Side-chain changes in a minibinder against a DUF1801 protein

An arginine stands out among the small and nonpolar side chains of one helix in the target, a DUF1801 domain-containing protein from Alphaproteobacteria. That helix forms part of the site for a 74-residue minibinder. All structures here are computed, and each effect reflects a prediction model's assessment of the interface rather than a measurement.

Target sequence: MEMSAPVAAAFAGFPPETQTGLRALRALILSVAADTPEAGRLSEELRWGQPAYLTPETGAGTTLRLGVAKSGGFALFVHCQTSLIDEFRELAGSDWPVEGRRAILFDETGVTDAIMDPALRLLIRRALTYHLKRRAAG

Starting binder sequence: NLSKEELKKVLSKRVYDKAKRLLGDKLSDKEIKKHVSSFEEQVDYMSKEDQEAFYKLFMKYLIEKYGKPEDLNQ

Folding the sequences together gives this model.
């Protein structure tokens, strides 16, 4: 998926030290979406000036966003009313840096390790399918 | 004037060669090849410029995880 000009401008506007990590997180979101056909077509848009990822065709997911964090790194943002951060910590363990119920935090030194961890991939898939009905027999 | 696919191939070879040289005493050839595959899957969703930048992060990640701090200066 090619970036639109507004989204490309948003990525280029992030602090230089965060851009490679944020673009790698974007690539992971695109990879998971390609592997999640029940979510339908992924839409890449801006929300509050941030790259945002939605599933408008199906309505299956909740919005994911990418941006800088107040802590000096960067973040994958989820909707704070979801269970996504709680689910993530149950899978990944409680040591991952998060901000409340709304963000998973990264820095340049840790982002590649995080991308290679299946727990992050599962979180993204859960976000893209958050509103889909759960099978009782899994 | 490489295409995205030609650049991926070049960078994948660099990942393999550098991991073998620096980490070959800690990682088997099978493990190194698995990391190369993970690198390739990730960069499939990146522009050429982003692939080059990510290669540097990916090698730093491998060296920090399996190598020694002085290997980062190589």
């Amino acid at each position: 998926m090619e970036m639109s000009a507004p989204v490309a401008a948003a990525f280029a506007g992030f602090p230089p030290e965060t851009q490679t990590g944020l673009r790698a997180l974007r690539a992971l979101i695109l990879s998971v979406a390609a592997d999640t056909p029940e979510a339908g077509r992924l839409s890449e848009e801006l929300r509050w000036g941030q790259p945002a990822y939605l599933t408008p065709e199906t309505g299956a997911g909740t919005t994911l966003r990418l941006g800088v964090a107040k802590s000096g790194g960067f973040a994958l943002f989820v909707h704070c009313q979801t269970s996504l951060i709680d689910e993530f910590r149950e899978l990944a363990g409680s040591d991952w840096p998060v901000e409340g119920r709304r963000a998973i935090l990264f820095d340049e030194t840790g982002v590649t390790d995080a991308i290679m961890d299946p727990a992050l991939r599962l979180l993204i898939r859960r976000a893209l399918t958050y509103h889909l009905k759960r099978r009782a027999a899994g | 004037n490489l295409s995205k696919e030609e650049l991926k191939k070049v960078l994948s070879k660099r990942v393999y060669d550098k991991a073998k040289r620096l980490l070959g005493d800690k990682l088997s050839d099978k493990e190194i090849k698995k990391h190369v595959s993970s690198f390739e899957e990730q960069v499939d969703y990146m522009s050429k410029e982003d692939q080059e930048a990510f290669y540097k992060l990916f090698m730093k990640y491998l060296i920090e995880k399996y190598g020694k701090p002085e290997d980062l200066n190589q």

At the start, the binder's second helix lies against target residues A24 to S31. Its third helix reaches from the arginine, R23, and nearby T20 to a stretch running from E108 to M116. Each mutant is made from the incumbent, the best design so far, and compared with it.

1. What follows from changing L to Q at position 57, in the binder's third helix? The change is predicted to weaken binding. Leucine rests against target T20 and E108, whereas the mutant cannot be placed reliably on the target. A polar amide may be a poor substitute for that nonpolar contact.

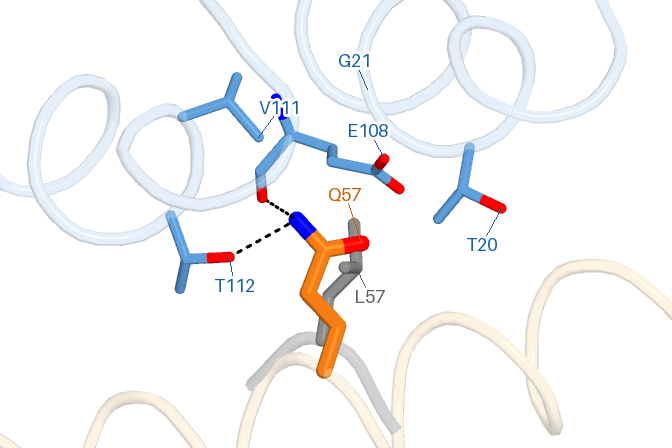
L to Q at position 57, with the old side chain gray, the new one orange and target residues, including T20 and E108, blue. Each close-up shows one of several predicted models, with close polar atoms joined by dashes; some don't hold up in repeat predictions, and the text doesn't count them.

2. How does L to T at position 57 fare? Predicted affinity decreases. No dependable model of the complex emerges, so the fate of the contacts with target T20 and E108 is unknown. Threonine is shorter and more polar than leucine and less suited to a helix, any of which could contribute.

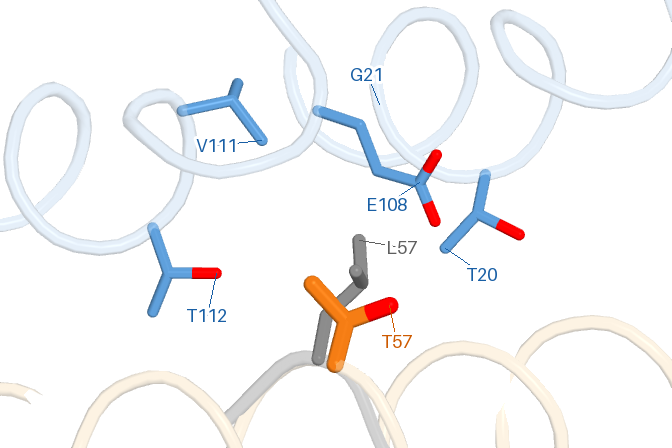
L to T at position 57, beside target T20, G21 and E108.

3. What about L to Y at position 57? This is predicted to be harmful, and the starting design remains the incumbent. The mutant's position on the target is uncertain. Tyrosine offers ample nonpolar surface, but its rigid ring may not fit where leucine lies between target T20 and E108.

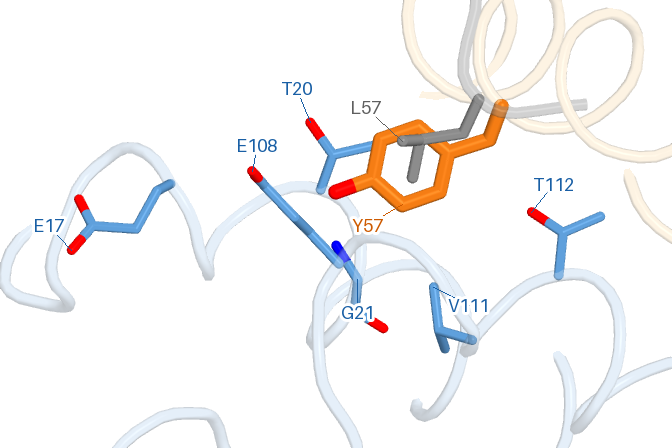
L to Y at position 57, among target E17, T20, E108 and V111.

4. Does K to R at position 65, late in the third helix, make a difference? It is predicted to impair binding. Lysine forms a salt bridge with target D113, while the mutant has no well-defined bound arrangement. Arginine keeps the positive charge, so charge alone does not seem to be enough here.

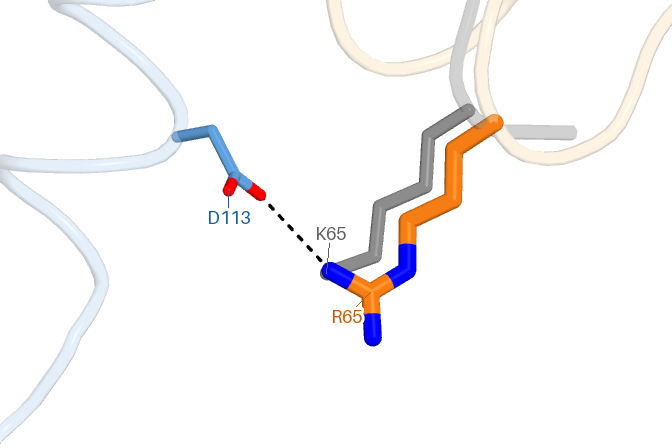
K to R at position 65, with target D113.

5. What is the effect of Y to V at position 45, in the second helix? Predicted affinity decreases sharply. Tyrosine spreads across target A27, L30 and S31, and with valine the complex is no longer modelled with confidence. The short, branched side chain probably cannot cover the same stretch of helix.

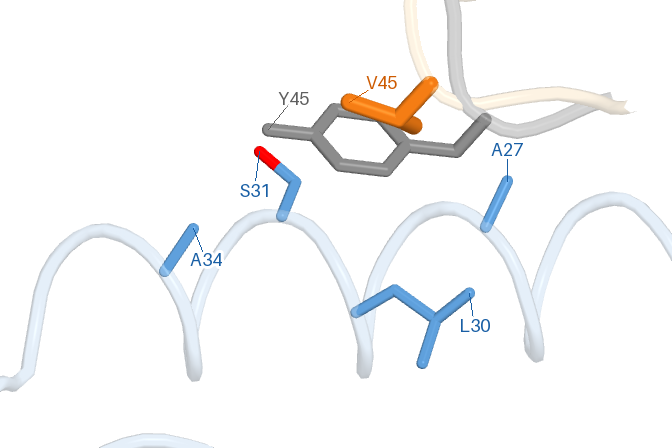
Y to V at position 45, facing target A27, L30, S31 and A34.

6. How does the second helix take Q to L at position 42? The change is predicted to strengthen binding greatly, and this mutant becomes the incumbent. Glutamine's hydrogen bond to the backbone of target A24 gives way to leucine nestling against A27, L28 and I115. Binder E41 also gains a hydrogen bond to target S31 and a salt bridge with R121, although binder M46 and F58 lose touch with target A27 and T112, respectively. Covering a nonpolar patch with a matching side chain plausibly drives the gain.

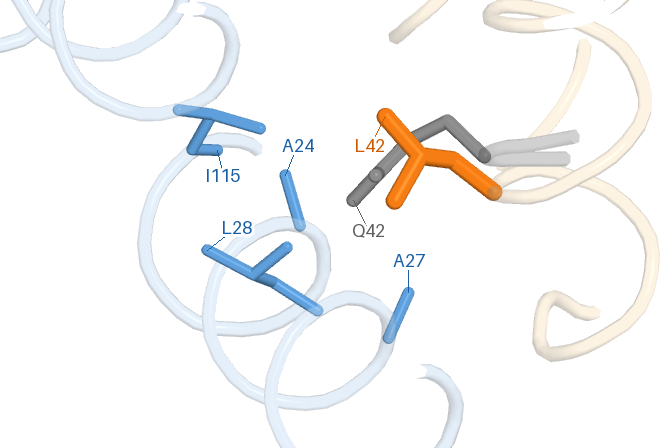
Q to L at position 42, with target A24, A27, L28 and I115.

7. What happens with Y to R at position 45? It is predicted to be very harmful. Arginine still lies along target A27, L30 and S31, but the backbone hydrogen bond that the incumbent's tyrosine makes to target R26 is gone. Touching the same residues seems insufficient, perhaps because a flexible, charged chain covers them less well than a flat ring.

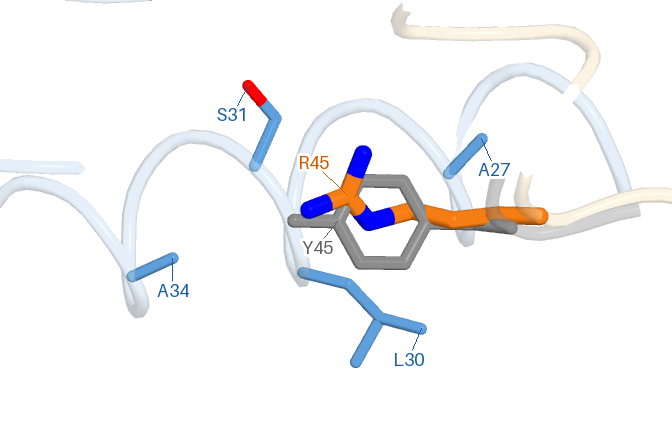
Y to R at position 45, alongside target A27, L30, S31 and A34.

8. Does F to I at position 58, in the third helix, matter? It is predicted to weaken binding. Phenylalanine leans on target M116, whereas isoleucine only grazes T112. Binder Y61 also loses M116, and binder L57 loses target E108. A new hydrogen bond from Y61 to target D113 and contact between binder M46 and target A27 apparently fail to compensate, suggesting that the ring's reach helps seat this helix.

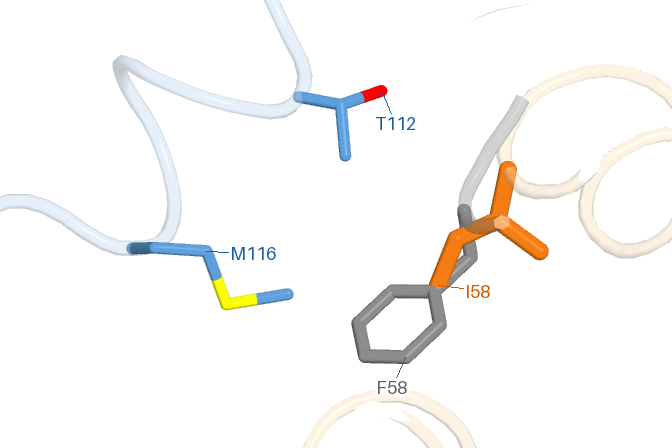
F to I at position 58, near target T112 and M116.

9. What comes of K to M at position 65? The change is predicted to impair binding severely. In this incumbent, lysine makes only glancing contact with target D113, as does methionine, so the contacts do not explain the result. Losing a positive charge near an acidic residue is one possible cause.

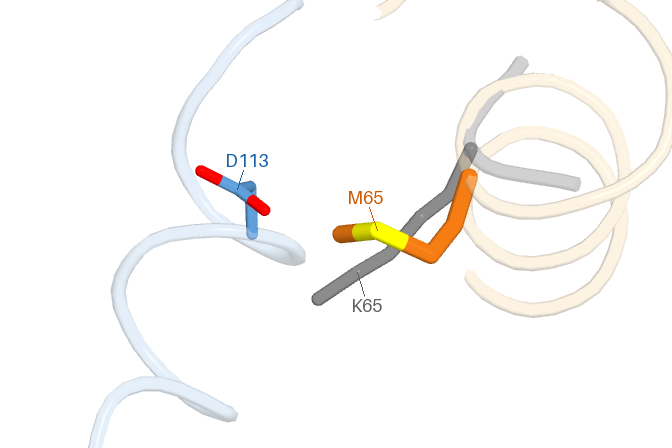
K to M at position 65, with target D113.

10. How does E to S at position 41, in the second helix, compare? Predicted affinity decreases. Glutamate hydrogen-bonds to target S31 and pairs with the charge of R121. Serine merely brushes S31, and binder L57 loses contact with target E108. Serine probably lacks both the length and the charge to link S31 and R121.

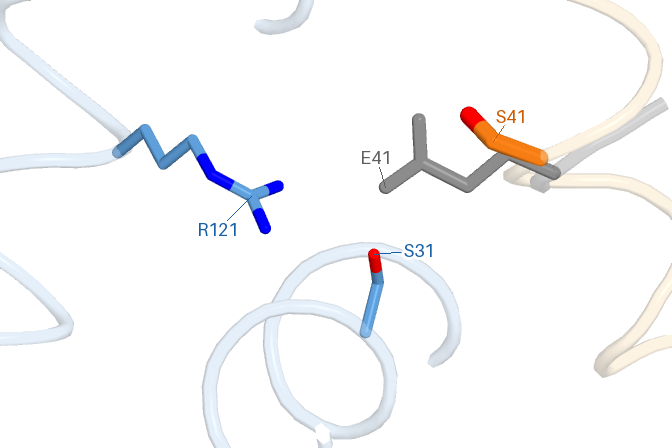
E to S at position 41, beside target S31 and R121.

11. What does Y to K at position 45 do? It is predicted to weaken binding greatly. Tyrosine covers target A27, L30 and S31 and makes a backbone hydrogen bond to R26, while the lysine mutant yields no trustworthy placement. Together with valine and arginine, this points to a need for a broad, uncharged side chain.

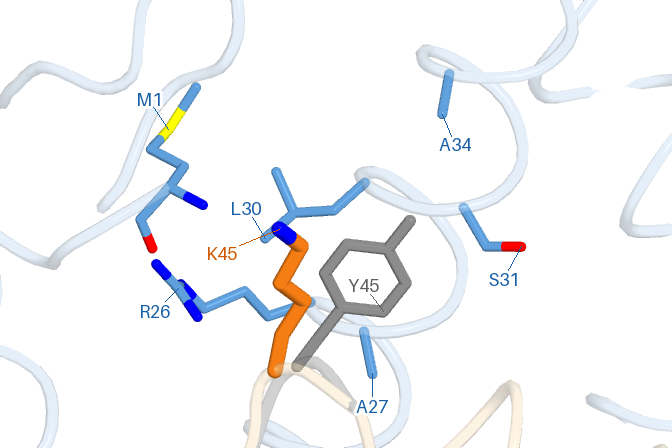
Y to K at position 45, overlaid on the earlier design's pose, with target R26, A27, L30 and S31.

12. And E to A at position 41? This change is predicted to be harmful. Alanine keeps no consistent contact with the target, giving up glutamate's links to S31 and R121. Since alanine suits helices well, the missing polar interactions are a likelier cause than a disturbed helix.

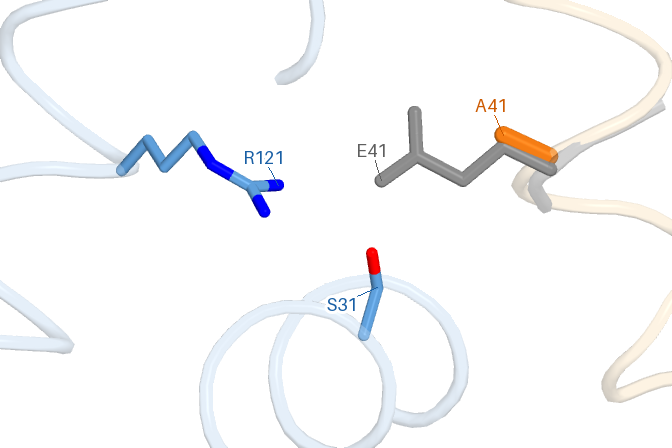
E to A at position 41, with target S31 and R121.

13. What results from M to I at position 46, in the loop between the second and third helices? It is predicted to impair binding. Methionine touches target A24, and isoleucine touches A27 instead. Binder L42, A53 and L57 lose their respective contacts with target I115, T20 and E108, hinting that branching close to the backbone shifts how both helices sit.

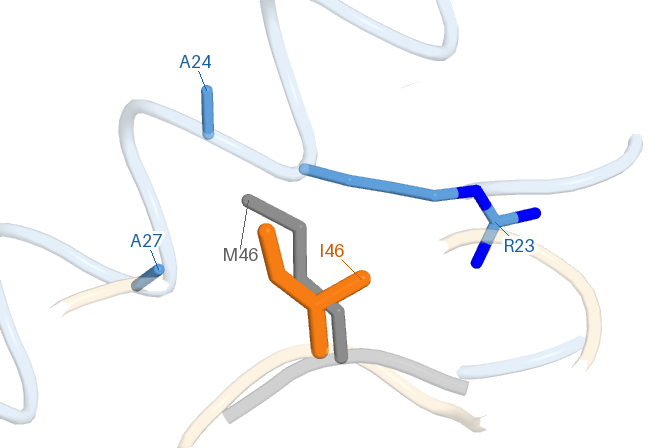
M to I at position 46, near target R23, A24 and A27.

14. How does the third helix respond to A to Q at position 53? The change is predicted to be harmless but brings no clear gain, so it is not kept. Both side chains meet target T20, though binder L42 loses contact with target I115. There seems to be room for a longer side chain, but no new partner for its amide.

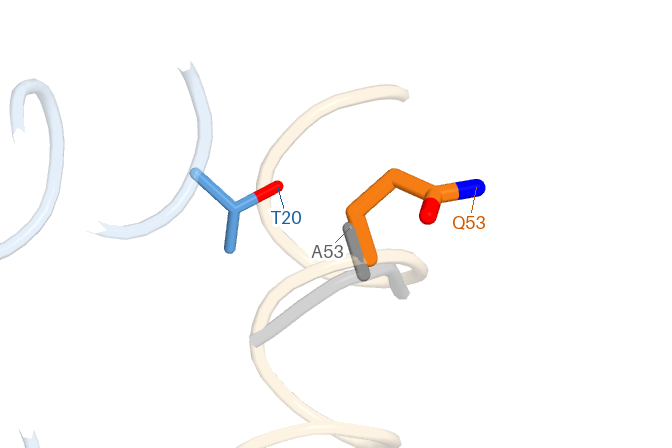
A to Q at position 53, next to target T20.

15. What is the consequence of E to R at position 64, in the third helix? It is predicted to improve binding, making this mutant the incumbent. Glutamate hardly reaches T109 in a target loop, whereas arginine hydrogen-bonds to its backbone. Binder M46 also regains target A27. Arginine can donate hydrogen bonds where glutamate cannot, and its charge may better suit a region containing target E108 and D113.

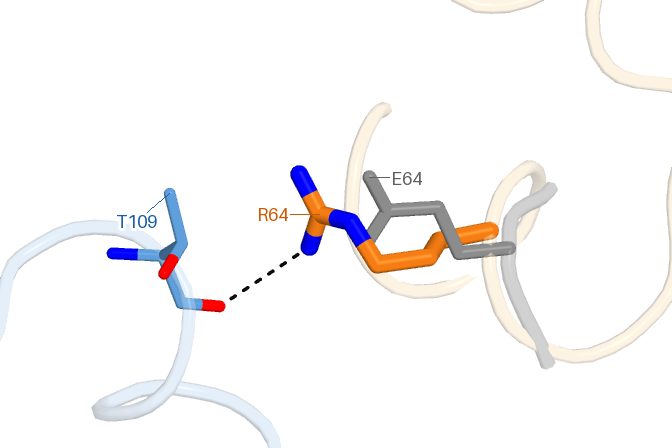
E to R at position 64, with target T109.

16. Where does L to M at position 57 lead? Predicted affinity increases, and the change is carried forward. Leucine contacts target T20 and E108, while methionine keeps T20 and exchanges E108 for G21 and V111. A flexible, unbranched, nonpolar chain may settle here in a way that glutamine, threonine and tyrosine cannot, although those were tried in the starting design.

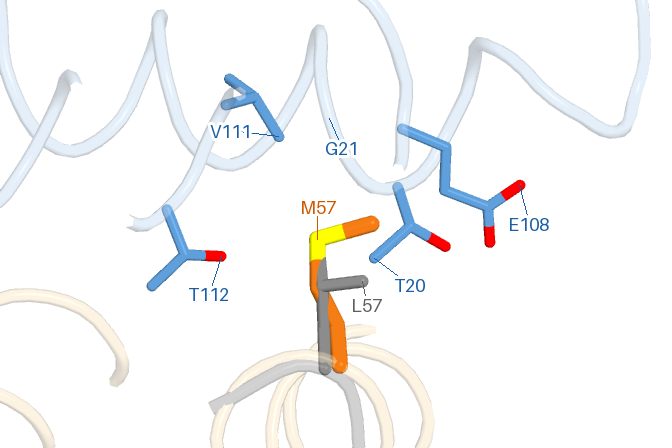
L to M at position 57, among target T20, G21, E108 and V111.

17. Does D to E at position 50, early in the third helix, alter anything? Predicted affinity is essentially unchanged, and the incumbent stays. Either acid lies against target R23 and forms a salt bridge with it, though in the mutant binder M46 loses target A27. The flexible arginine can probably accommodate both lengths.

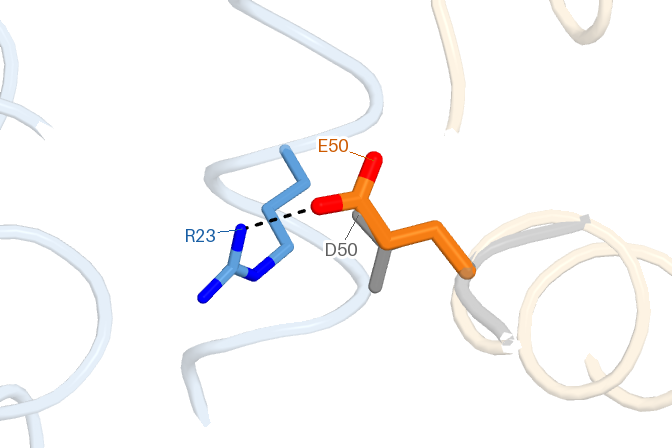
D to E at position 50, beside target R23.

The best design overall combines Q to L at position 42, L to M at position 57 and E to R at position 64. Its interface is modelled with confidence, and it is predicted to bind far more strongly than the start.

Final binder sequence: NLSKEELKKVLSKRVYDKAKRLLGDKLSDKEIKKHVSSFEELVDYMSKEDQEAFYKMFMKYLIRKYGKPEDLNQ

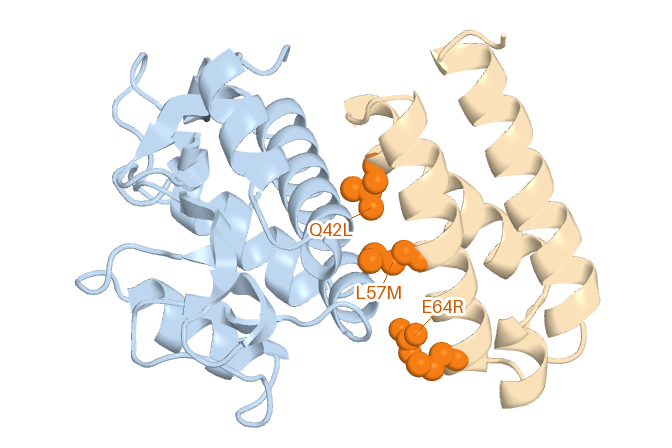
The final complex, with the target pale blue, the binder pale orange and the side chains that differ from the start as orange spheres.

On the binder's second helix, the predictions favor leucine at position 42 for the nonpolar patch of target A27, L28 and I115, tyrosine at 45 across A27, L30 and S31, and glutamate at 41 to reach S31 and R121. In the following loop, they prefer methionine to isoleucine at 46. On the third helix, they favor methionine at 57 against target T20, G21 and V111, phenylalanine at 58 against M116, arginine at 64 for the backbone of T109 and, for less clear reasons, lysine at 65. Either acid at binder position 50 serves target R23, and position 53 accepts alanine or glutamine. Binder S38, F54 and Y61 also contact the target, but no mutant tests them.

The predictions argue against small or positively charged replacements at binder position 45, glutamine at 42, short uncharged residues at 41, and polar or bulky aromatic ones at 57. They also disfavor isoleucine at 58 and either arginine or methionine at 65.